Client: The target is a putative quinol monooxygenase from Mammaliicoccus sciuri: MVEKDYVYCTAIIKSTNKVDYDQLIDIFKELEKNTSEEEGCISFQVIPMLKEKGTIALWEVWKDKEAFYKHHSFSHTIRIAEQKLTEVIVFESSVKLEI

The starting binder is a nanobody: QVQLQESGGGLVQAGGSLRLSCAASGNLSGVFGRGWYRQAPGKEREFVAGILLGGTTFYADSVKGRFTISRDNAKNTVYLQMNSLKPEDTAVYYCAVFLFRRGSPNPFHYYWGQGTQVTVSS

Backbone model:
Amino acid sequence: MVEKDYVYCTAIIKSTNKVDYDQLIDIFKELEKNTSEEEGCISFQVIPMLKEKGTIALWEVWKDKEAFYKHHSFSHTIRIAEQKLTEVIVFESSVKLEI
Amino acid sequence: QVQLQESGGGLVQAGGSLRLSCAASGNLSGVFGRGWYRQAPGKEREFVAGILLGGTTFYADSVKGRFTISRDNAKNTVYLQMNSLKPEDTAVYYCAVFLFRRGSPNPFHYYWGQGTQVTVSS
């Protein structure tokens, strides 16, 4: 049995309240759809958490580090990131992501 | 702080070629890649080409086989060689630097050049 060397990332992000929570979820579900179509994306799941806390969980599986970094270079990712709709509360990865 | 200086845009006939350059300076700590994007009037900025720190290149489908991204690490410069240009390639072209800095509430940072106009006439 061959073990895969996937990169696993987990994040908890919190709304900055620039849009309401339901709208934020719709925006991130569109990101989920577009991200799932990327070569090298094994899984990208947007999981709404408690609405009153304004939080979302992201569960991510990437083929390798390059797939993870390419994701952050695509227009569908940058477009959302530049709106500053969320802040990262927790980010953990299964490998060291250092430059 | 990262500063980007683009050059090489201009007017060219369809079928022609242009080479764009983007020199980077400042604090490049945490850079994981460089890229080129473009924005035509009335459209959103779109990805064109990227190069990761390790040298892997990737392209939008609309430019594959015609455009080539490359770099000169000694000059902190990336290039976009654009061949077989078409009127639909007309846009302002922006270069970008992608940074990752763990431990920040916004760990991904994007710095943009001022843009250089590319106009392809028929």
């Amino acid at each position: 049995m061959v073990e895969k060397d996937y990169v696993y990332c987990t994040a908890i992000i919190k709304s900055t309240n620039k849009v309401d929570y339901d709208q934020l979820i719709d925006i991130f579900k569109e990101l989920e759809k577009n991200t799932s179509e990327e070569e090298g994306c094994i899984s990208f799941q947007v999981i709404p958490m408690l609405k009153e806390k304004g939080t979302i969980a992201l569960w991510e599986v990437w083929k390798d580090k390059e797939a993870f970094y390419k994701h952050h270079s695509f227009s569908h990712t940058i477009r959302i990131a530049e709106q500053k709709l969320t802040e990262v509360i927790v980010f953990e990865s299964s490998v060291k992501l250092e430059i | 702080q990262v500063q980007l200086q683009e050059s090489g845009g201009g007017l060219v006939q369809a079928g022609g070629s242009l080479r764009l350059s983007c020199a980077a300076s400042g604090n490049l700590s945490g850079v994981f890649g460089r890229g080129w994007y473009r924005q035509a009037p009335g459209k959103e900025r779109e990805f064109v080409a990227g190069i990761l720190l390790g040298g892997t290149t990737f392209y939008a489908d609309s430019v594959k086989g015609r455009f080539t991204i490359s770099r000169d690490n000694a000059k902190n410069t990336v290039y976009l060689q654009m061949n077989s240009l078409k009127p639909e390639d007309t846009a302002v072209y922006y270069c970008a630097v992608f940074l990752f800095r763990r431990g920040s509430p916004n760990p991904f940072h994007y710095y943009w050049g001022q843009g250089t106009q590319v106009t392809v006439s028929s």

Where does it sit?

Consultant: Against a largely helical stretch of the target from E66 to E82, the strand from T86 to V88, and loop residues including L97 and I99. Numbering runs sequentially along each chain, with no antibody scheme. All structures and binding outcomes here are a model's predictions, not assay measurements.

Client: What happens with the binder mutations V31L in CDR1 and F58Q in CDR2?

Consultant: The model finds this variant much less likely to bind, and cannot place it reliably. V31 only grazes target I99, whereas F58 lies against target K70, S73 and F74. Losing that ring is the more plausible cause, though the mutations are not separated. The start remains the working design.

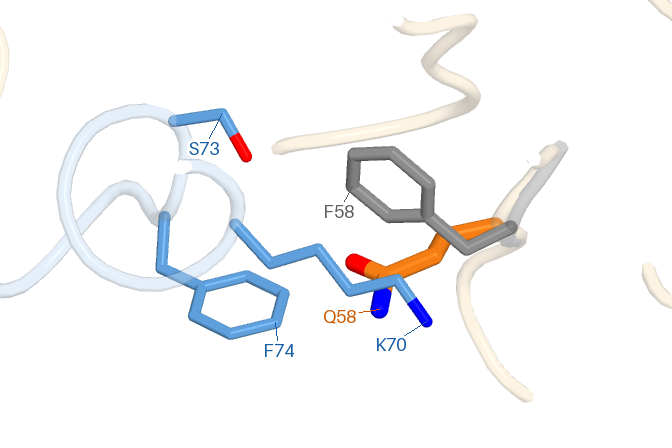
F58Q, overlaid on the earlier pose near target K70, S73 and F74, with the old side chain gray, the new one orange and the target's residues blue. Dashes in these pictures mark polar contacts in a single prediction; the discussion ignores those that don't recur across predictions.

Client: And T56S in CDR2 with P105R in CDR3?

Consultant: Much more likely to bind, by the model. S56 keeps threonine's hydrogen bond to target E66. R105 preserves proline's backbone hydrogen bond with target V88 and adds a salt bridge to target E87, while binder L52 gains contact with target Y69. The charge pairing may explain the gain, but either mutation could contribute. Both enter the working design.

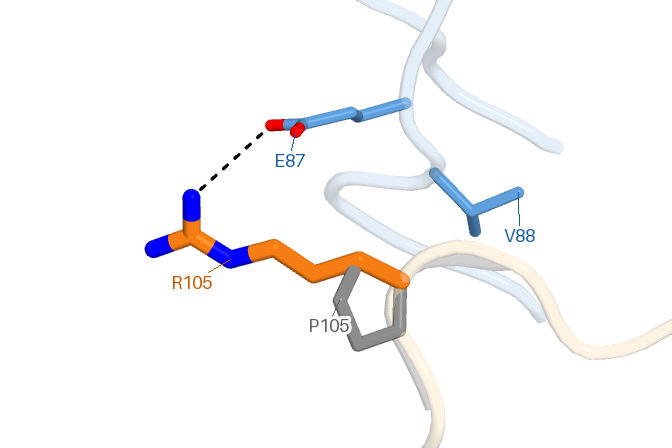
P105R beside target E87 and V88.

Client: What about F100L and H109Y, both in CDR3?

Consultant: Predicted binding becomes less likely, so neither is kept. F100 rests on target Y69 and L97, while the smaller leucine touches target I99 instead. Position 109 has no stable target contact with either side chain, which suggests the missing ring at 100 matters more.

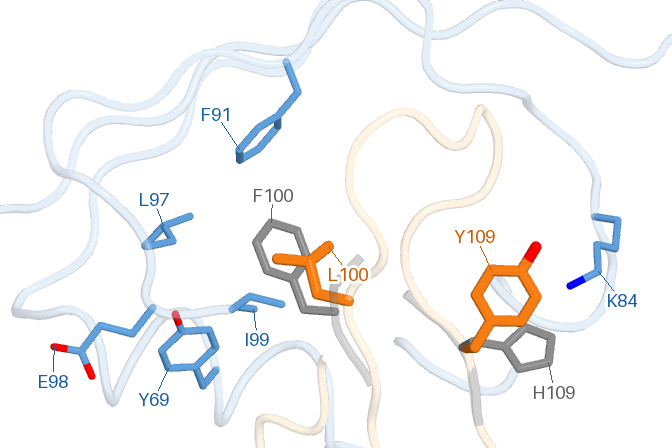
F100L and H109Y, with target residues including Y69, L97 and I99.

Client: Staying in CDR3, how about P107V and F108M?

Consultant: By the model, that pair is far less likely to bind and is dropped. Valine loses proline's contact with target V88. M108 still touches target H72 and makes a backbone hydrogen bond to target K84, but gives up target F68. A rigid proline followed by a flat ring may hold this loop in a better shape.

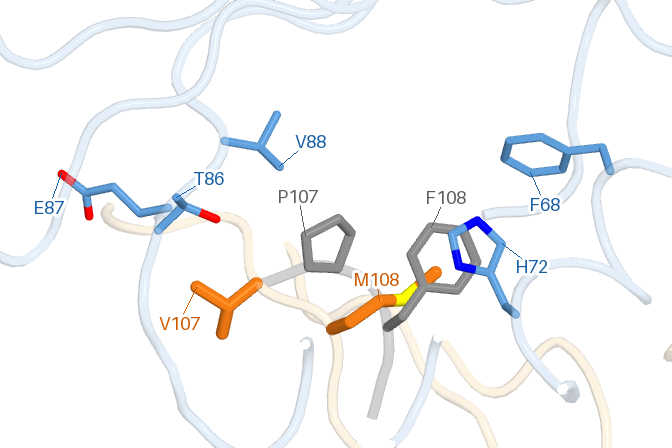
P107V and F108M, with target residues including F68, H72 and V88.

Client: Suppose we combine F32D in CDR1 with F100N.

Consultant: The variant is much less likely to bind, and the model finds no dependable arrangement. In the working design, which stays, F32 contacts target Y69, H72 and I99, and F100 contacts target Y69 and L97. Small polar side chains probably cannot cover that largely hydrophobic patch.

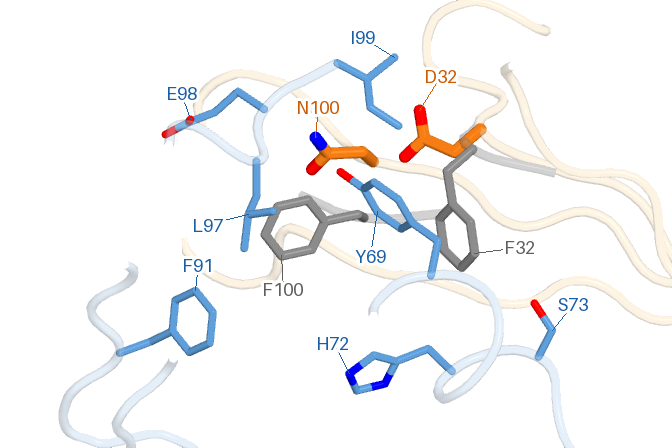
F32D and F100N overlaid on the earlier pose, near target Y69, H72, L97 and I99.

Client: What do F98W and R102E do in CDR3?

Consultant: They make binding far more likely in the model, and both are carried forward. W98 sits against target S73, as phenylalanine does. E102 touches target F91, but trades arginine's salt bridge with target E98 for a nearby like charge, normally a penalty. Elsewhere, binder R45 gains a backbone hydrogen bond to target S75, and binder L52 loses target Y69. The larger ring may fit more snugly, but these contacts do not really explain the gain.

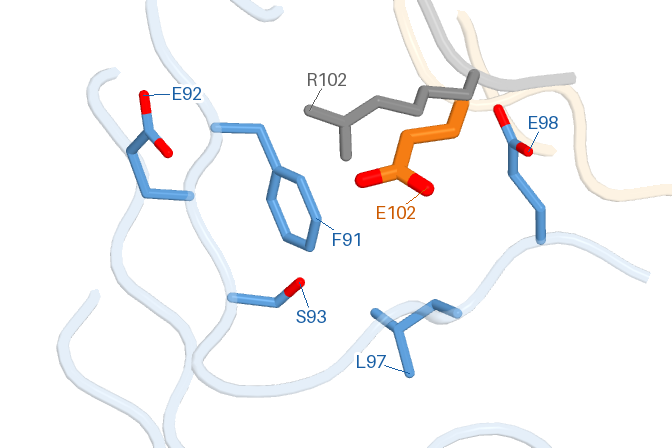
R102E, with target residues including F91 and E98.

Client: How does W98Y fare with Y110M, also in CDR3?

Consultant: Its predicted chance of binding falls sharply, with no trustworthy placement, so the working design stands. Besides shrinking the ring beside target S73, the variant removes Y110, which lies against target H72 and I78 and hydrogen bonds to the H72 backbone. Methionine has neither the ring nor the hydroxyl for that role.

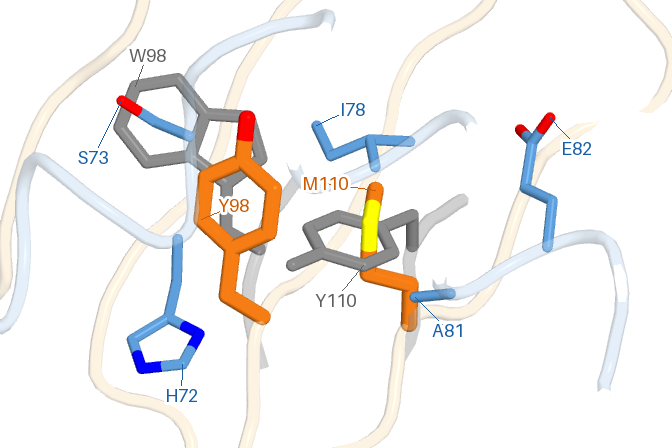
W98Y and Y110M, with target residues including H72, S73 and I78.

Client: And F100W together with F108Y?

Consultant: Far less likely to bind, the model says, and neither is retained. In the working design, F100 now reaches target F68, Y69 and L97; tryptophan keeps only L97. Y108 holds on to target F68 and H72 and adds a hydrogen bond to H72. The bulkier ring at 100 may fit poorly, and the extra hydrogen bond does not rescue the pair.

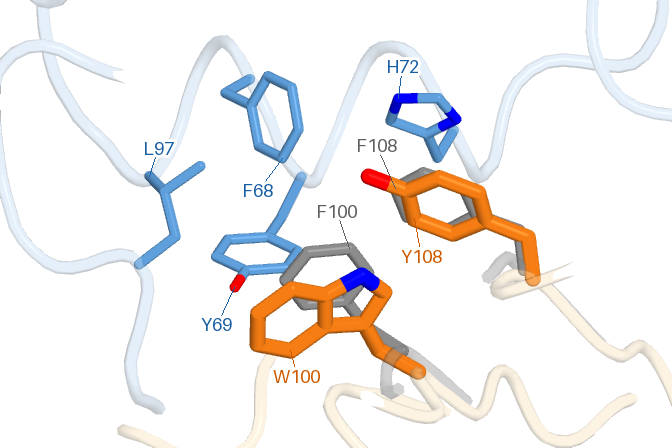
F100W and F108Y among target F68, Y69, H72 and L97.

Client: What of L52Y in CDR2 with R105I?

Consultant: The model rates binding much less likely, so we keep the working design. L52 touches target E66 and K70; tyrosine leaves E66, adds target Y69 and hydrogen bonds to target S73. I105 keeps the backbone bond with target V88 but cannot form the salt bridge to target E87. Binder E44, F47 and F58 also lose contacts, suggesting a wider shift.

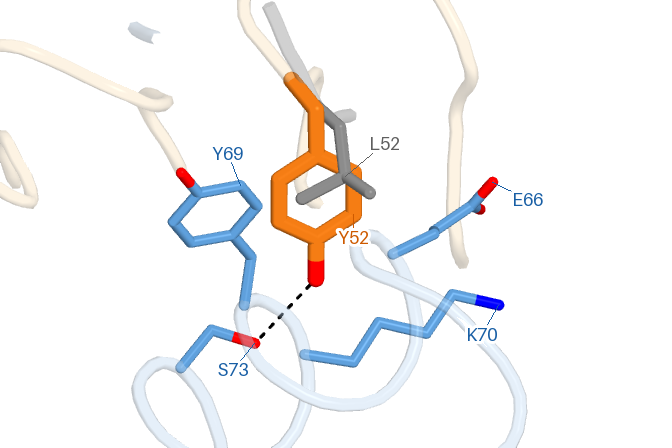
L52Y near target E66, Y69, K70 and S73.

Client: How about G30A in CDR1 with L52T?

Consultant: This variant is also far less likely to bind, by the model, and is set aside. Position 30 only brushes target I99 either way. T52 keeps both of leucine's neighbours and adds a hydrogen bond to target E66. Yet binder E44 loses its salt bridge to target R79, and binder R45 its bond to target S75. Either mutation might tilt the nanobody; the local contacts leave the drop unexplained.

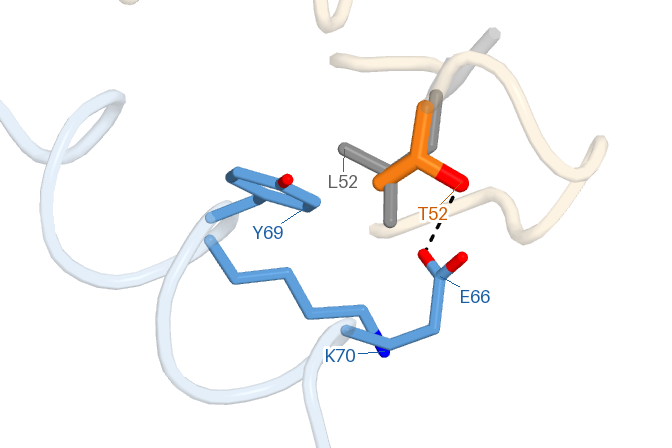
L52T near target E66, Y69 and K70.

Client: And L53Y in CDR2 with F100Y?

Consultant: The predicted likelihood of binding is about the same, so the working design is unchanged. Y53 touches target I99 as leucine does. Y100 loses target F68 but keeps target Y69 and L97. A ring of phenylalanine's size seems tolerated at 100, unless the mutations offset each other.

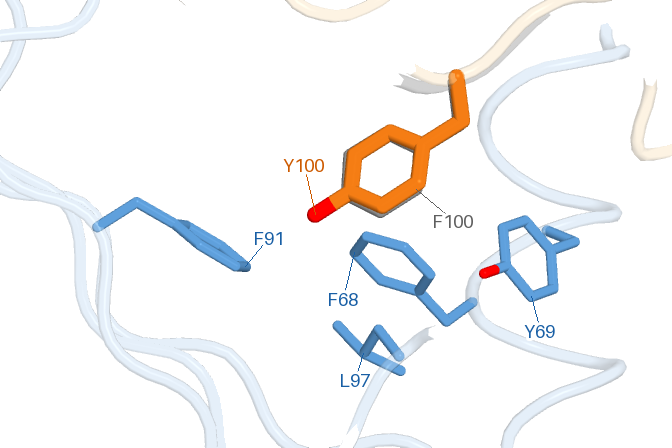
F100Y among target F68, Y69, F91 and L97.

Client: What happens with L52F and Y110F?

Consultant: Binding becomes much less likely, and the model cannot settle on a complex. F110 lacks the hydroxyl that presumably bonds to the target H72 backbone, while F52 puts a rigid ring where leucine meets target E66 and K70. Either could be responsible, and neither goes forward.

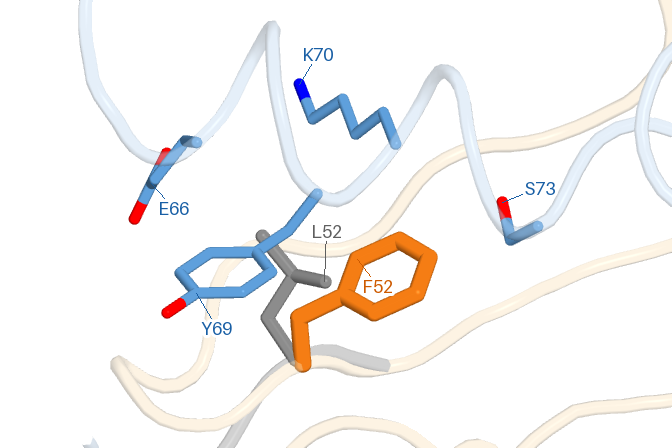
L52F overlaid on the earlier pose, near target E66, Y69, K70 and S73.

Client: What about F108W with Y110H?

Consultant: The model makes it far less likely to bind, and the working design stays. H110 keeps the backbone hydrogen bond to target H72 and contact with target I78, but no longer nestles against H72. W108 adds target Y69 to F68 and H72, while binder F32 loses target H72 and binder F100 loses target Y69. Tryptophan may be crowding its neighbours.

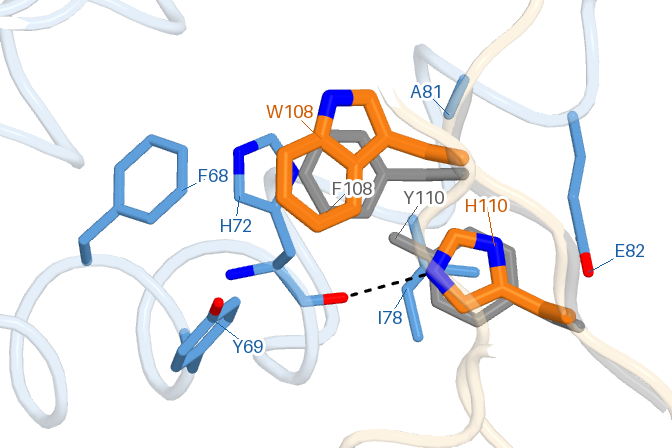
F108W and Y110H, with target residues including F68, Y69, H72 and I78.

Client: And L52A with S56H, both in CDR2?

Consultant: Predicted binding is much less likely, with no reliable pose, so both are discarded. Alanine probably cannot reach target E66 and K70 as leucine does, and histidine may be too large to reproduce serine's hydrogen bond to E66.

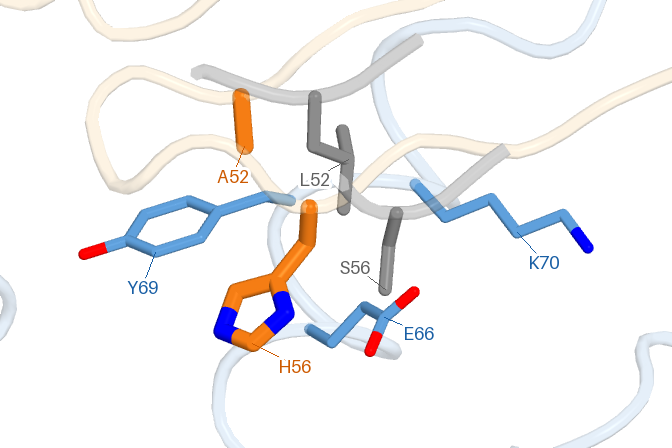
L52A and S56H near target E66, Y69 and K70.

Client: How do F58Y and the CDR3 mutation N106Y fare?

Consultant: The variant is more likely to bind, by the model, and becomes the working design. Y58 keeps the ring against target K70 and F74 and now hydrogen bonds to target S73. N106 only skims target T86 and E87, whereas tyrosine lies against target K84 and E87. Both changes plausibly help, although binder F100 loses target L97.

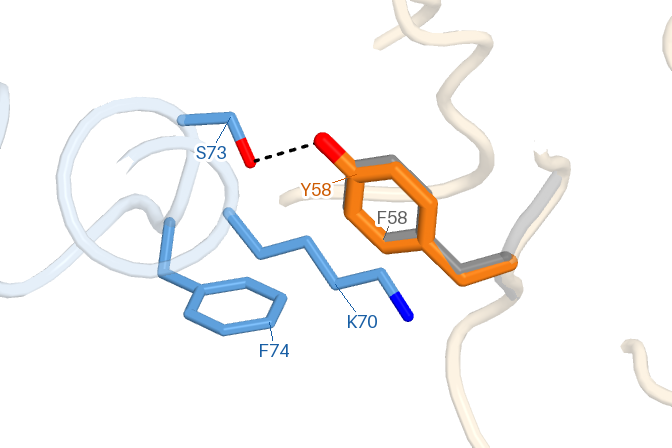
F58Y beside target K70, S73 and F74.

Client: And F32L with R105Y?

Consultant: That pair is less likely to bind in the model and is not adopted. L32 keeps target Y69 but loses target H72 and I99. Y105 retains the backbone bond with target V88 and adds target I89, but forfeits the salt bridge to target E87. Binder L52, L53 and W98 gain contacts, while framework E44, R45 and F47 lose some, so the gains apparently fall short.

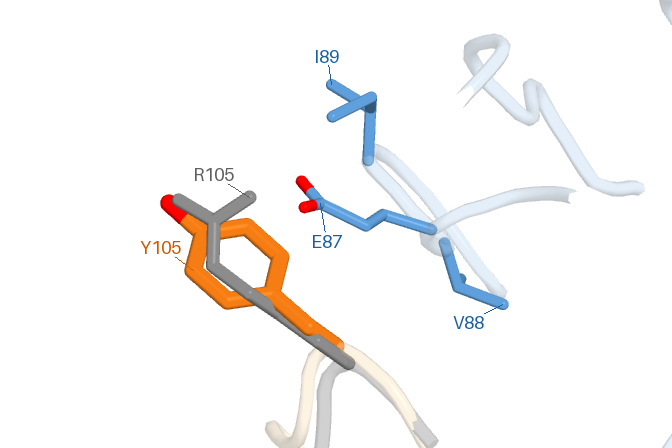
R105Y beside target E87, V88 and I89.

Client: Which design is best overall?

Consultant: The one carrying T56S, F58Y, F98W, R102E, P105R and N106Y. The model places it confidently and finds it far more likely to bind than the start. Its sequence is: QVQLQESGGGLVQAGGSLRLSCAASGNLSGVFGRGWYRQAPGKEREFVAGILLGGSTYYADSVKGRFTISRDNAKNTVYLQMNSLKPEDTAVYYCAVWLFREGSRYPFHYYWGQGTQVTVSS

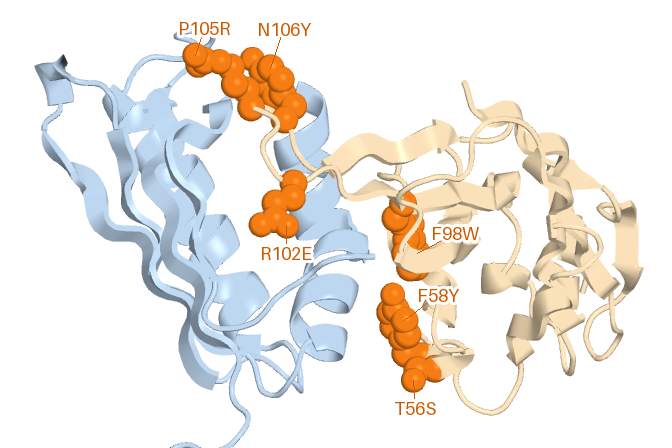
The whole final complex, with the target pale blue, the binder pale orange and the side chains that differ from the start as orange spheres.

Client: So what does this target want from a binder?

Consultant: The predictions favor aromatic cover over target F68, Y69, H72 and S73, from binder F32, W98, F108, Y110 and phenylalanine or perhaps tyrosine at 100. Y110 and Y58 each offer a ring plus a hydrogen bond. Near target E66 and K70, they favor leucine at 52 and a small hydroxyl side chain at 56. Along the target strand, they favor a positive R105 facing E87, a ring at 106, and proline at 107 against V88.

The framework contributes too: binder Y37 and W112 meet target I78, R45 and F47 bond to target S75, and E44 pairs with target R79. Those positions are never varied, so their preferences are untested.

The predictions argue against small or polar replacements for the central rings, tryptophan at 100 or 108, replacing L52 or Y110, and removing the charge at 105. Since mutations always come in pairs, each preference is an inference, and an added hydrogen bond alone does not guarantee better predicted binding.